The target is the dual adapter for phosphotyrosine and 3-phosphotyrosine and 3-phosphoinositide.

Target sequence: FWASLGAFLFQLGTKEGYLTKQGGLVKTWKTRWFTLHRNELKYFKDQMSPEPIRILDLTECSAVQFDYSQERVNCFCLVFPFRTFYLCAKTGVEADEWIKILRWKLSQIRKQLDQREGTIRSRSFIFK

Starting binder sequence: SELEELKEEIASLLKEYDRVNARLKRLRASGASLKAIRETYSEAERIADRILRALSRYQRAAQ

This is the structural model for those sequences.
Amino acid sequence: FWASLGAFLFQLGTKEGYLTKQGGLVKTWKTRWFTLHRNELKYFKDQMSPEPIRILDLTECSAVQFDYSQERVNCFCLVFPFRTFYLCAKTGVEADEWIKILRWKLSQIRKQLDQREGTIRSRSFIFK
Amino acid sequence: SELEELKEEIASLLKEYDRVNARLKRLRASGASLKAIRETYSEAERIADRILRALSRYQRAAQ
Repeated sequence: FWASLGAFLFQLGTKEGYLTKQGGLVKTWKTRWFTLHRNELKYFKDQMSPEPIRILDLTECSAVQFDYSQERVNCFCLVFPFRTFYLCAKTGVEADEWIKILRWKLSQIRKQLDQREGTIRSRSFIFK
Repeated sequence: SELEELKEEIASLLKEYDRVNARLKRLRASGASLKAIRETYSEAERIADRILRALSRYQRAAQ
């Protein structure tokens, strides 16, 4: 029972895969390896890279939105106070899956902050 | 007891969560429609939410 619950909590809201991201200063599109674990969305140069280029804290993300403004299809954006990130997936299915898991994660973060629960995702147990 | 009942509820939901995720994996492998994948993903999300609510009740009852 407790092992199964622990495995569920560890895997909850995890996802990995390649996405194409618009650059910050130079608006070129770069393919990056993205990982979603806990409340952190990281991206790397590729799957084999040992260090992330950036770690995004989803507690600061206010929205995940479809992005129809690009000439690319399957695009969405992540809205942060400091920057909006524009991402495109290879397929419509992949984009939909990313949007749904990210929106679900934001919803869970808001619920956890409202409830002030001490034993789920925001505690050090989950981060270790 | 309430604690045992909540444990049984969570255990049942964990099994259901596993079944739905296995179905989702098969749908993705078979090239199923976006609609079928979305519906299955939403079902998994609802089950995950139910598990988290039941866990919150368990923790309050154990205080």

All structures and binding outcomes here are computed predictions, and none comes from an assay.

The first design makes the replacements Tyr41Phe and Ile51Met in the binder's second helix. Predicted binding is weaker than for the starting sequence, which remains the baseline. Tyr41 rests against target Lys100 and Ile101, and Ile51 against target Phe8. Both new side chains are hydrophobic, but the variant cannot be placed reliably, so contacts do not explain the loss.

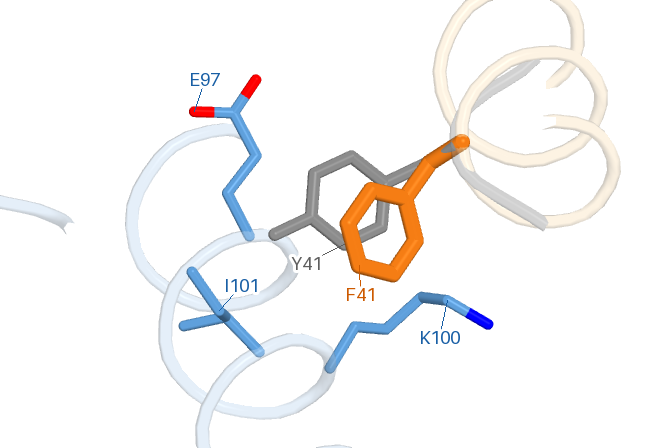
Tyr41Phe overlaid on the baseline pose, with the old side chain gray, the new one orange, and target Glu97, Lys100 and Ile101 blue. The close-ups each come from a single predicted structure, whose polar contacts are dashed; the text goes by what most predictions agree on, which may be fewer bonds.

With Ile51Leu and Gln59Asn, computed binding goes down. Leucine changes the branching of the side chain against target Phe8, while asparagine shortens one that only grazes target Ile120. The resulting pose is uncertain, and neither replacement can be singled out.

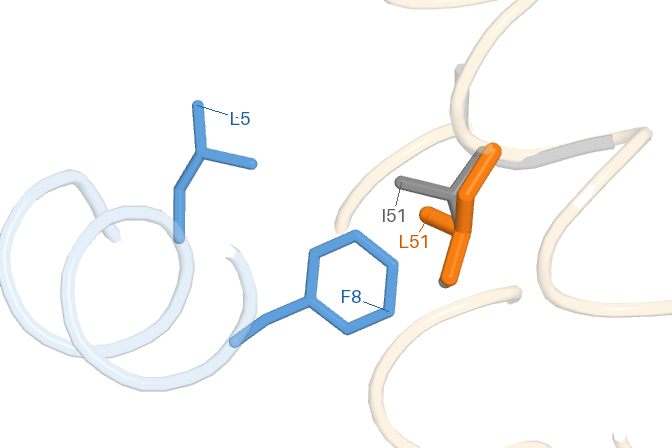
Ile51Leu on the baseline pose, with target Leu5 and Phe8.

The design carrying Ala48Ile and Tyr58His scores below the baseline. Binder Ala48 lies against target Phe8, and Tyr58 against target Trp2. Isoleucine may crowd the first site and histidine may cover the second less well, though there is no dependable pose to check this against.

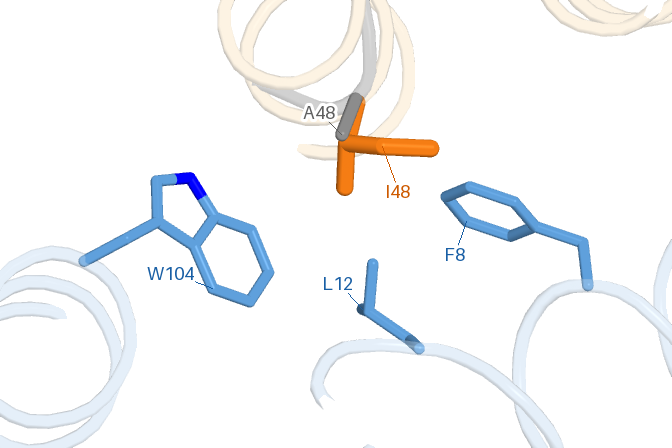
Ala48Ile overlaid on the baseline, with target Phe8, Leu12 and Trp104.

Glu45Asp with Leu52Glu is expected to reduce affinity. The first shortens an acidic side chain touching target Trp104, and the second puts a charge where leucine meets target Leu12. The variant's position is unresolved, but burying a carboxylate would plausibly be costly.

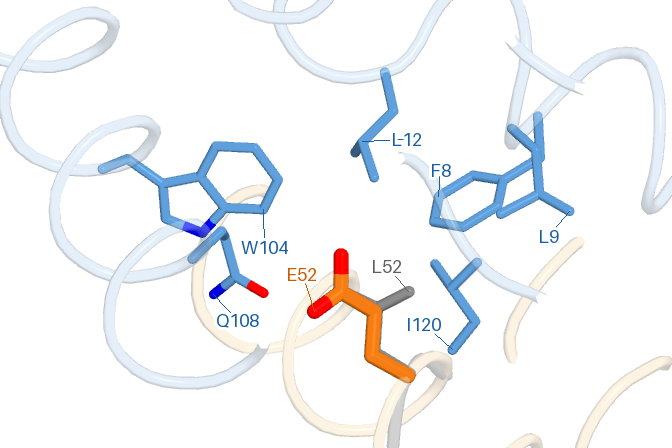
Leu52Glu on the baseline pose, among target Phe8, Leu9, Leu12, Trp104, Gln108 and Ile120.

Next come Arg38Phe and Ile51Val, and the modelled interaction gets weaker. Phenylalanine cannot keep Arg38's salt bridge to target Asp96, and valine offers target Phe8 less surface than isoleucine. Either could matter in a complex that is now poorly defined.

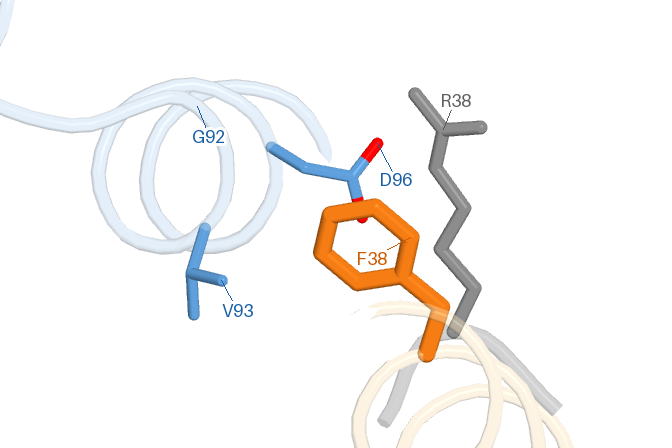
Arg38Phe with target Gly92, Val93 and Asp96.

Pairing Tyr41Phe with Ser42Gln gives weaker predicted binding. The binder loses a hydroxyl beside target Lys100 and Ile101, and gains a longer side chain where serine just brushes Lys100. No trustworthy pose emerges, and the cause is unclear.

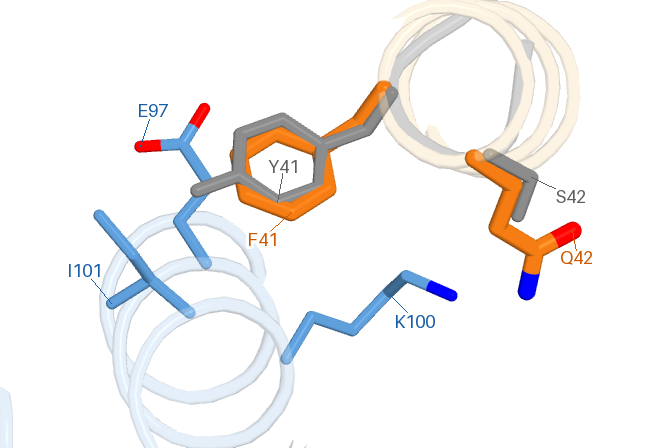
Tyr41Phe and Ser42Gln overlaid on the baseline, with target Glu97, Lys100 and Ile101.

For Ile10Arg with Asp49Leu, computed binding goes down. Ile10, in the binder's first helix, touches target Phe1. Asp49 hydrogen-bonds to target Trp104 and Gln108 and forms a salt bridge with Lys111. The new pose is unreliable, but adding charge at a hydrophobic contact and stripping it from a polar one are both likely liabilities.

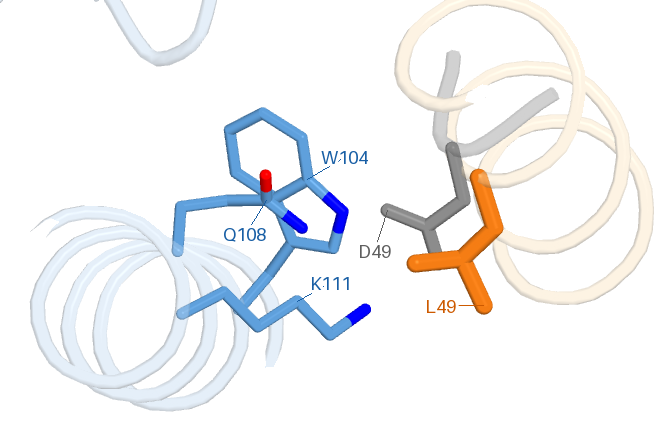
Asp49Leu on the baseline pose, with target Trp104, Gln108 and Lys111.

Tyr41Phe together with Asp49Met scores below the baseline. Position 41 keeps its ring, but methionine cannot reproduce aspartate's polar bonds to target Trp104, Gln108 and Lys111. That is a possible cause, although the binder's placement is uncertain.

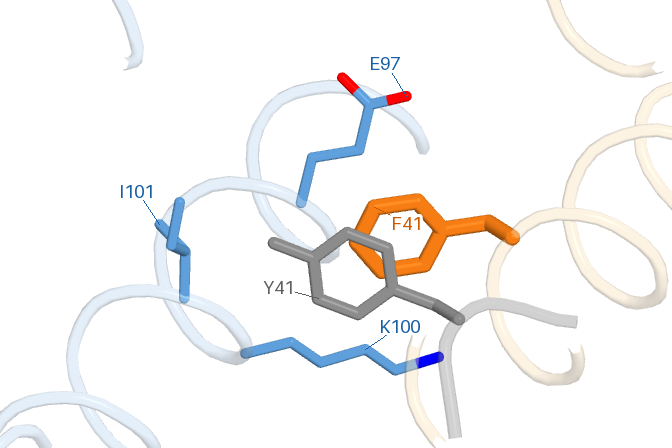
Tyr41Phe with target Glu97, Lys100 and Ile101.

The modelled interaction gets weaker with Arg38Gln and Ile51Glu. One removes the positive charge facing target Asp96, and the other brings an acid to the ring of target Phe8. Both look like poor chemical matches, but the model settles on no clear arrangement.

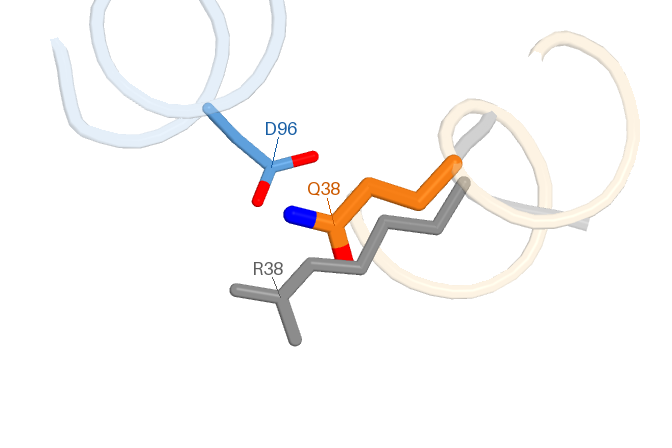
Arg38Gln overlaid on the baseline, with target Asp96.

Leu14Asn plus Leu52Met is expected to reduce affinity, so the starting sequence is still the baseline. Binder Leu14 nestles against target Ser4, Leu5 and Phe8, a largely hydrophobic patch that asparagine probably suits poorly. Methionine is a milder change beside target Leu12, but the doubtful pose leaves their shares unknown.

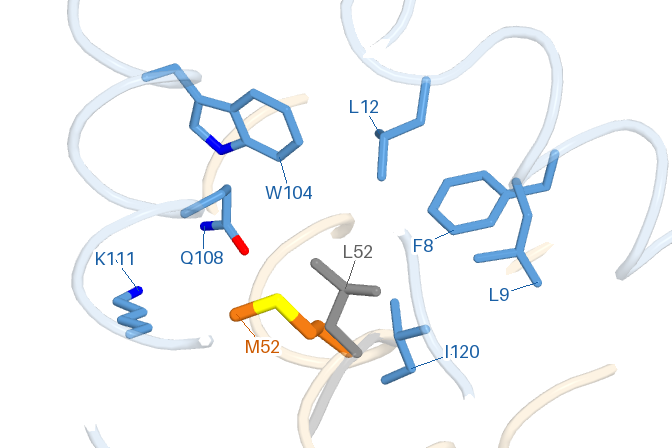
Leu52Met on the baseline pose, among target Phe8, Leu9, Leu12, Trp104, Gln108, Lys111 and Ile120.

With Tyr41Phe and Glu45Phe, predicted binding is much stronger, and this design becomes the baseline. Glu45 touched only target Trp104, whereas Phe45 also reaches Lys100 and Ile101. Phe41 keeps Lys100 and exchanges Ile101 for Glu97. The ring at 45 probably suits the nonpolar surface formed by tryptophan, isoleucine and the lysine's carbon chain. Tyr41Phe also appears in three designs that score lower, which points toward Phe45, though neither replacement is tested alone.

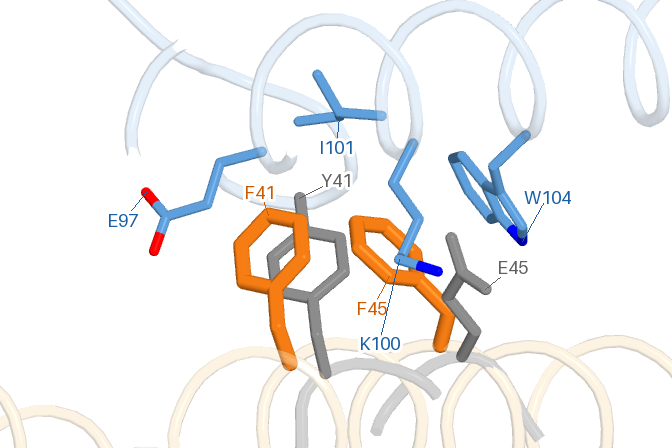
Tyr41Phe and Glu45Phe with target Glu97, Lys100, Ile101 and Trp104.

Tyr17Arg with Phe45Asp scores far below the new baseline. Binder Tyr17 leans on target Phe8, and Phe45 covers target Lys100, Ile101 and Trp104. Exchanging both rings for charged groups probably undermines two hydrophobic patches at once, and the pose is no longer well determined.

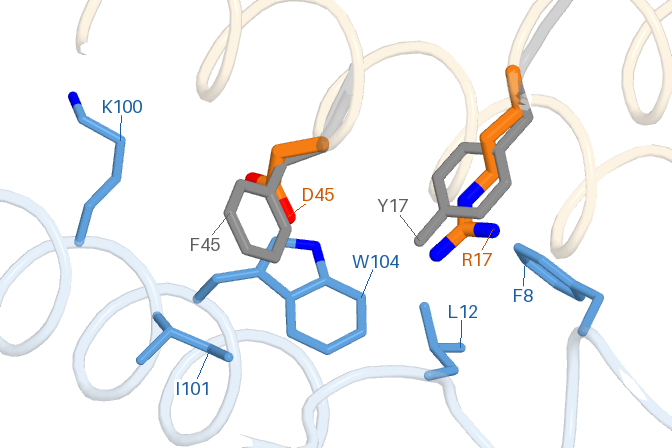
Phe45Asp and Tyr17Arg overlaid on the baseline, with target Phe8, Leu12, Lys100, Ile101 and Trp104.

Phe41Val and Asp49Asn leave computed binding about the same, and the baseline is kept. Valine still touches target Glu97 and Lys100, and asparagine preserves the hydrogen bonds to target Trp104 and Gln108. Asp49 already lacks its salt bridge to Lys111 in this baseline. The result suggests that neither a ring at 41 nor a charge at 49 is essential here.

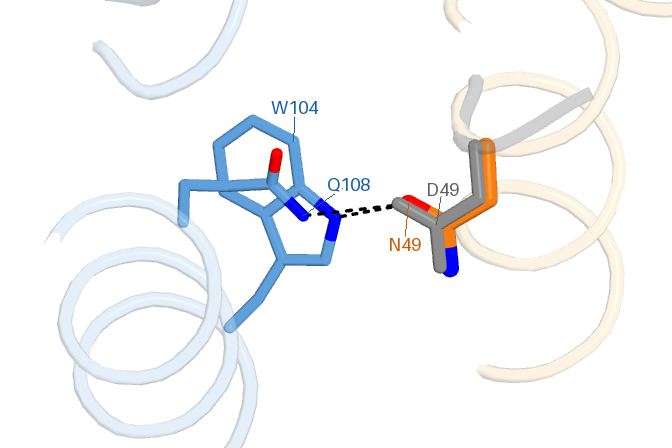
Asp49Asn with target Trp104 and Gln108.

Arg28His with Leu34Arg is expected to enhance affinity greatly, and both replacements enter the baseline. In the binder's first helix, Arg28 formed a salt bridge with target Glu97 but sat near the like charge of target Lys15. His28 hydrogen-bonds to Glu97 without that apparent repulsion. In the second helix, Leu34 touched only target Val93, whereas Arg34 lies along Gly92, Val93 and Asp96 and forms a salt bridge with Asp96. Binder Phe41 also picks up target Ile101. Better charge matching may explain the gain, which cannot be divided between the two replacements.

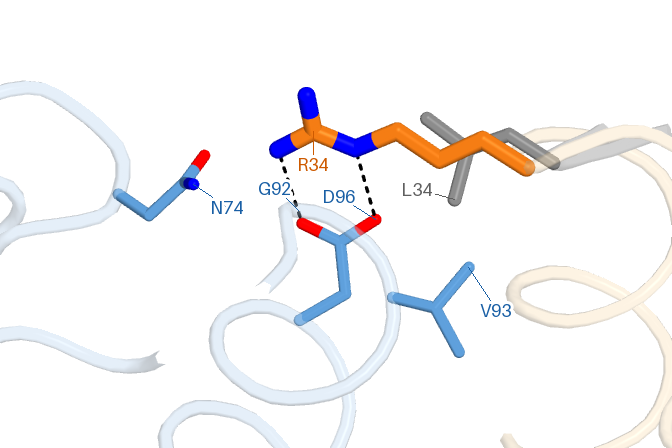
Leu34Arg with target Asn74, Gly92, Val93 and Asp96.

Under Phe41His and Phe45Trp, the modelled interaction gets much weaker. His41 hydrogen-bonds to target Glu97 but loses Lys100 and Ile101. Trp45 touches the same target residues as Phe45, and binder Arg34 gains a hydrogen bond to the backbone of target Gly92. The added bonds may not make up for lost nonpolar contact at 41, or tryptophan may fit less well.

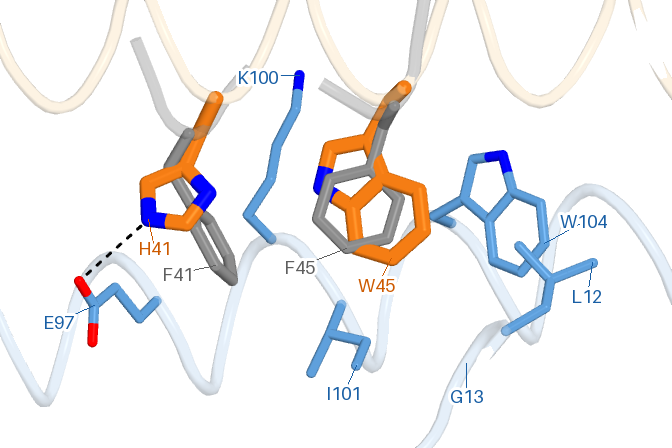
Phe45Trp and Phe41His with target Leu12, Gly13, Glu97, Lys100, Ile101 and Trp104.

Computed binding goes down sharply with Arg34Gln and Phe45His. Gln34 retains only target Val93, giving up Gly92 and the salt bridge to Asp96. His45 keeps target Ile101 and Trp104 but loses Lys100, which now hydrogen-bonds to binder Ser42. Both the missing charge pair and the more polar ring probably contribute.

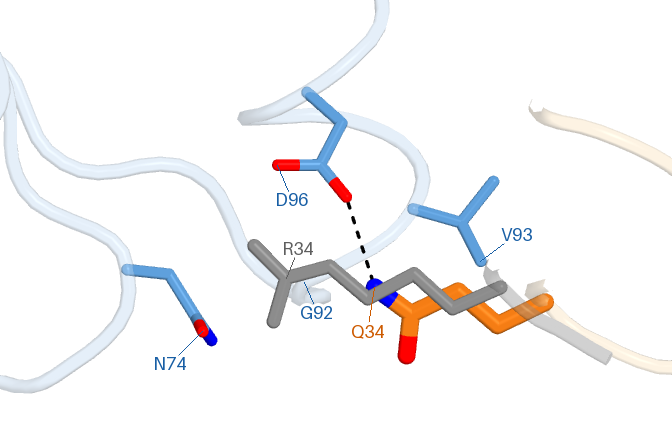
Arg34Gln with target Asn74, Gly92, Val93 and Asp96.

The design with Phe41Asn and Ile51Tyr scores far below the baseline. A small polar amide replaces the ring against target Glu97, Lys100 and Ile101, while a bulky tyrosine replaces isoleucine at target Phe8. Lost nonpolar contact and crowding are both possible, but the pose is too uncertain to tell.

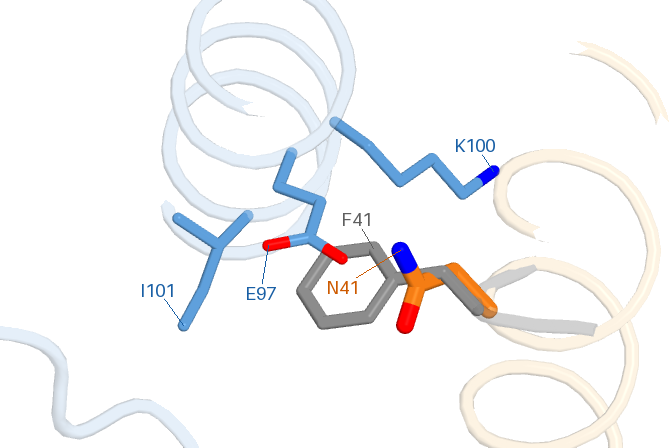
Phe41Asn on the baseline pose, with target Glu97, Lys100 and Ile101.

The best design overall carries Arg28His, Leu34Arg, Tyr41Phe and Glu45Phe. Its predicted binding is much stronger than the starting binder's, and its interface is modelled with confidence.

Final binder sequence: SELEELKEEIASLLKEYDRVNARLKRLHASGASRKAIRETFSEAFRIADRILRALSRYQRAAQ

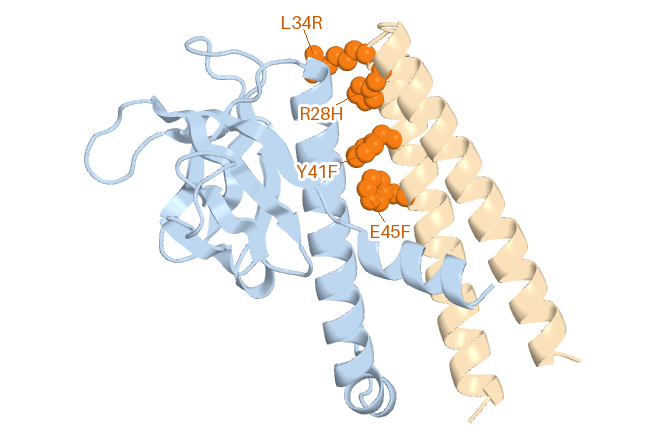
The final complex, with the target pale blue, the binder pale orange, and side chains that differ from the start as orange spheres.

Against this target, the predictions favor a binder that covers two largely nonpolar helical surfaces and matches the polar groups beside them. At target Lys100, Ile101 and Trp104, they favor phenylalanine at binder position 45, since designs with an acid, histidine or tryptophan there score lower. Position 41 appears to suit a nonpolar side chain, either phenylalanine or valine, better than histidine or asparagine.

Among the polar contacts, the predictions favor binder arginines at 34 and 38 facing target Asp96, and histidine at 28, which bonds to target Glu97 without placing a full positive charge near Lys15. Position 49 seems to need a hydrogen-bonding partner for target Trp104 and Gln108, such as aspartate or asparagine, rather than leucine or methionine.

The target's N-terminal stretch, from Phe1 to Leu12, is covered mainly by binder Ile10, Ala11, Leu14, Tyr17, Ala48, Ile51, Leu52, Leu55 and Tyr58. The predictions favor keeping these side chains and avoiding added charge, polarity or bulk among them, and every design that alters Ile51 scores lower. Because all replacements come in pairs, each preference at a single position remains an inference.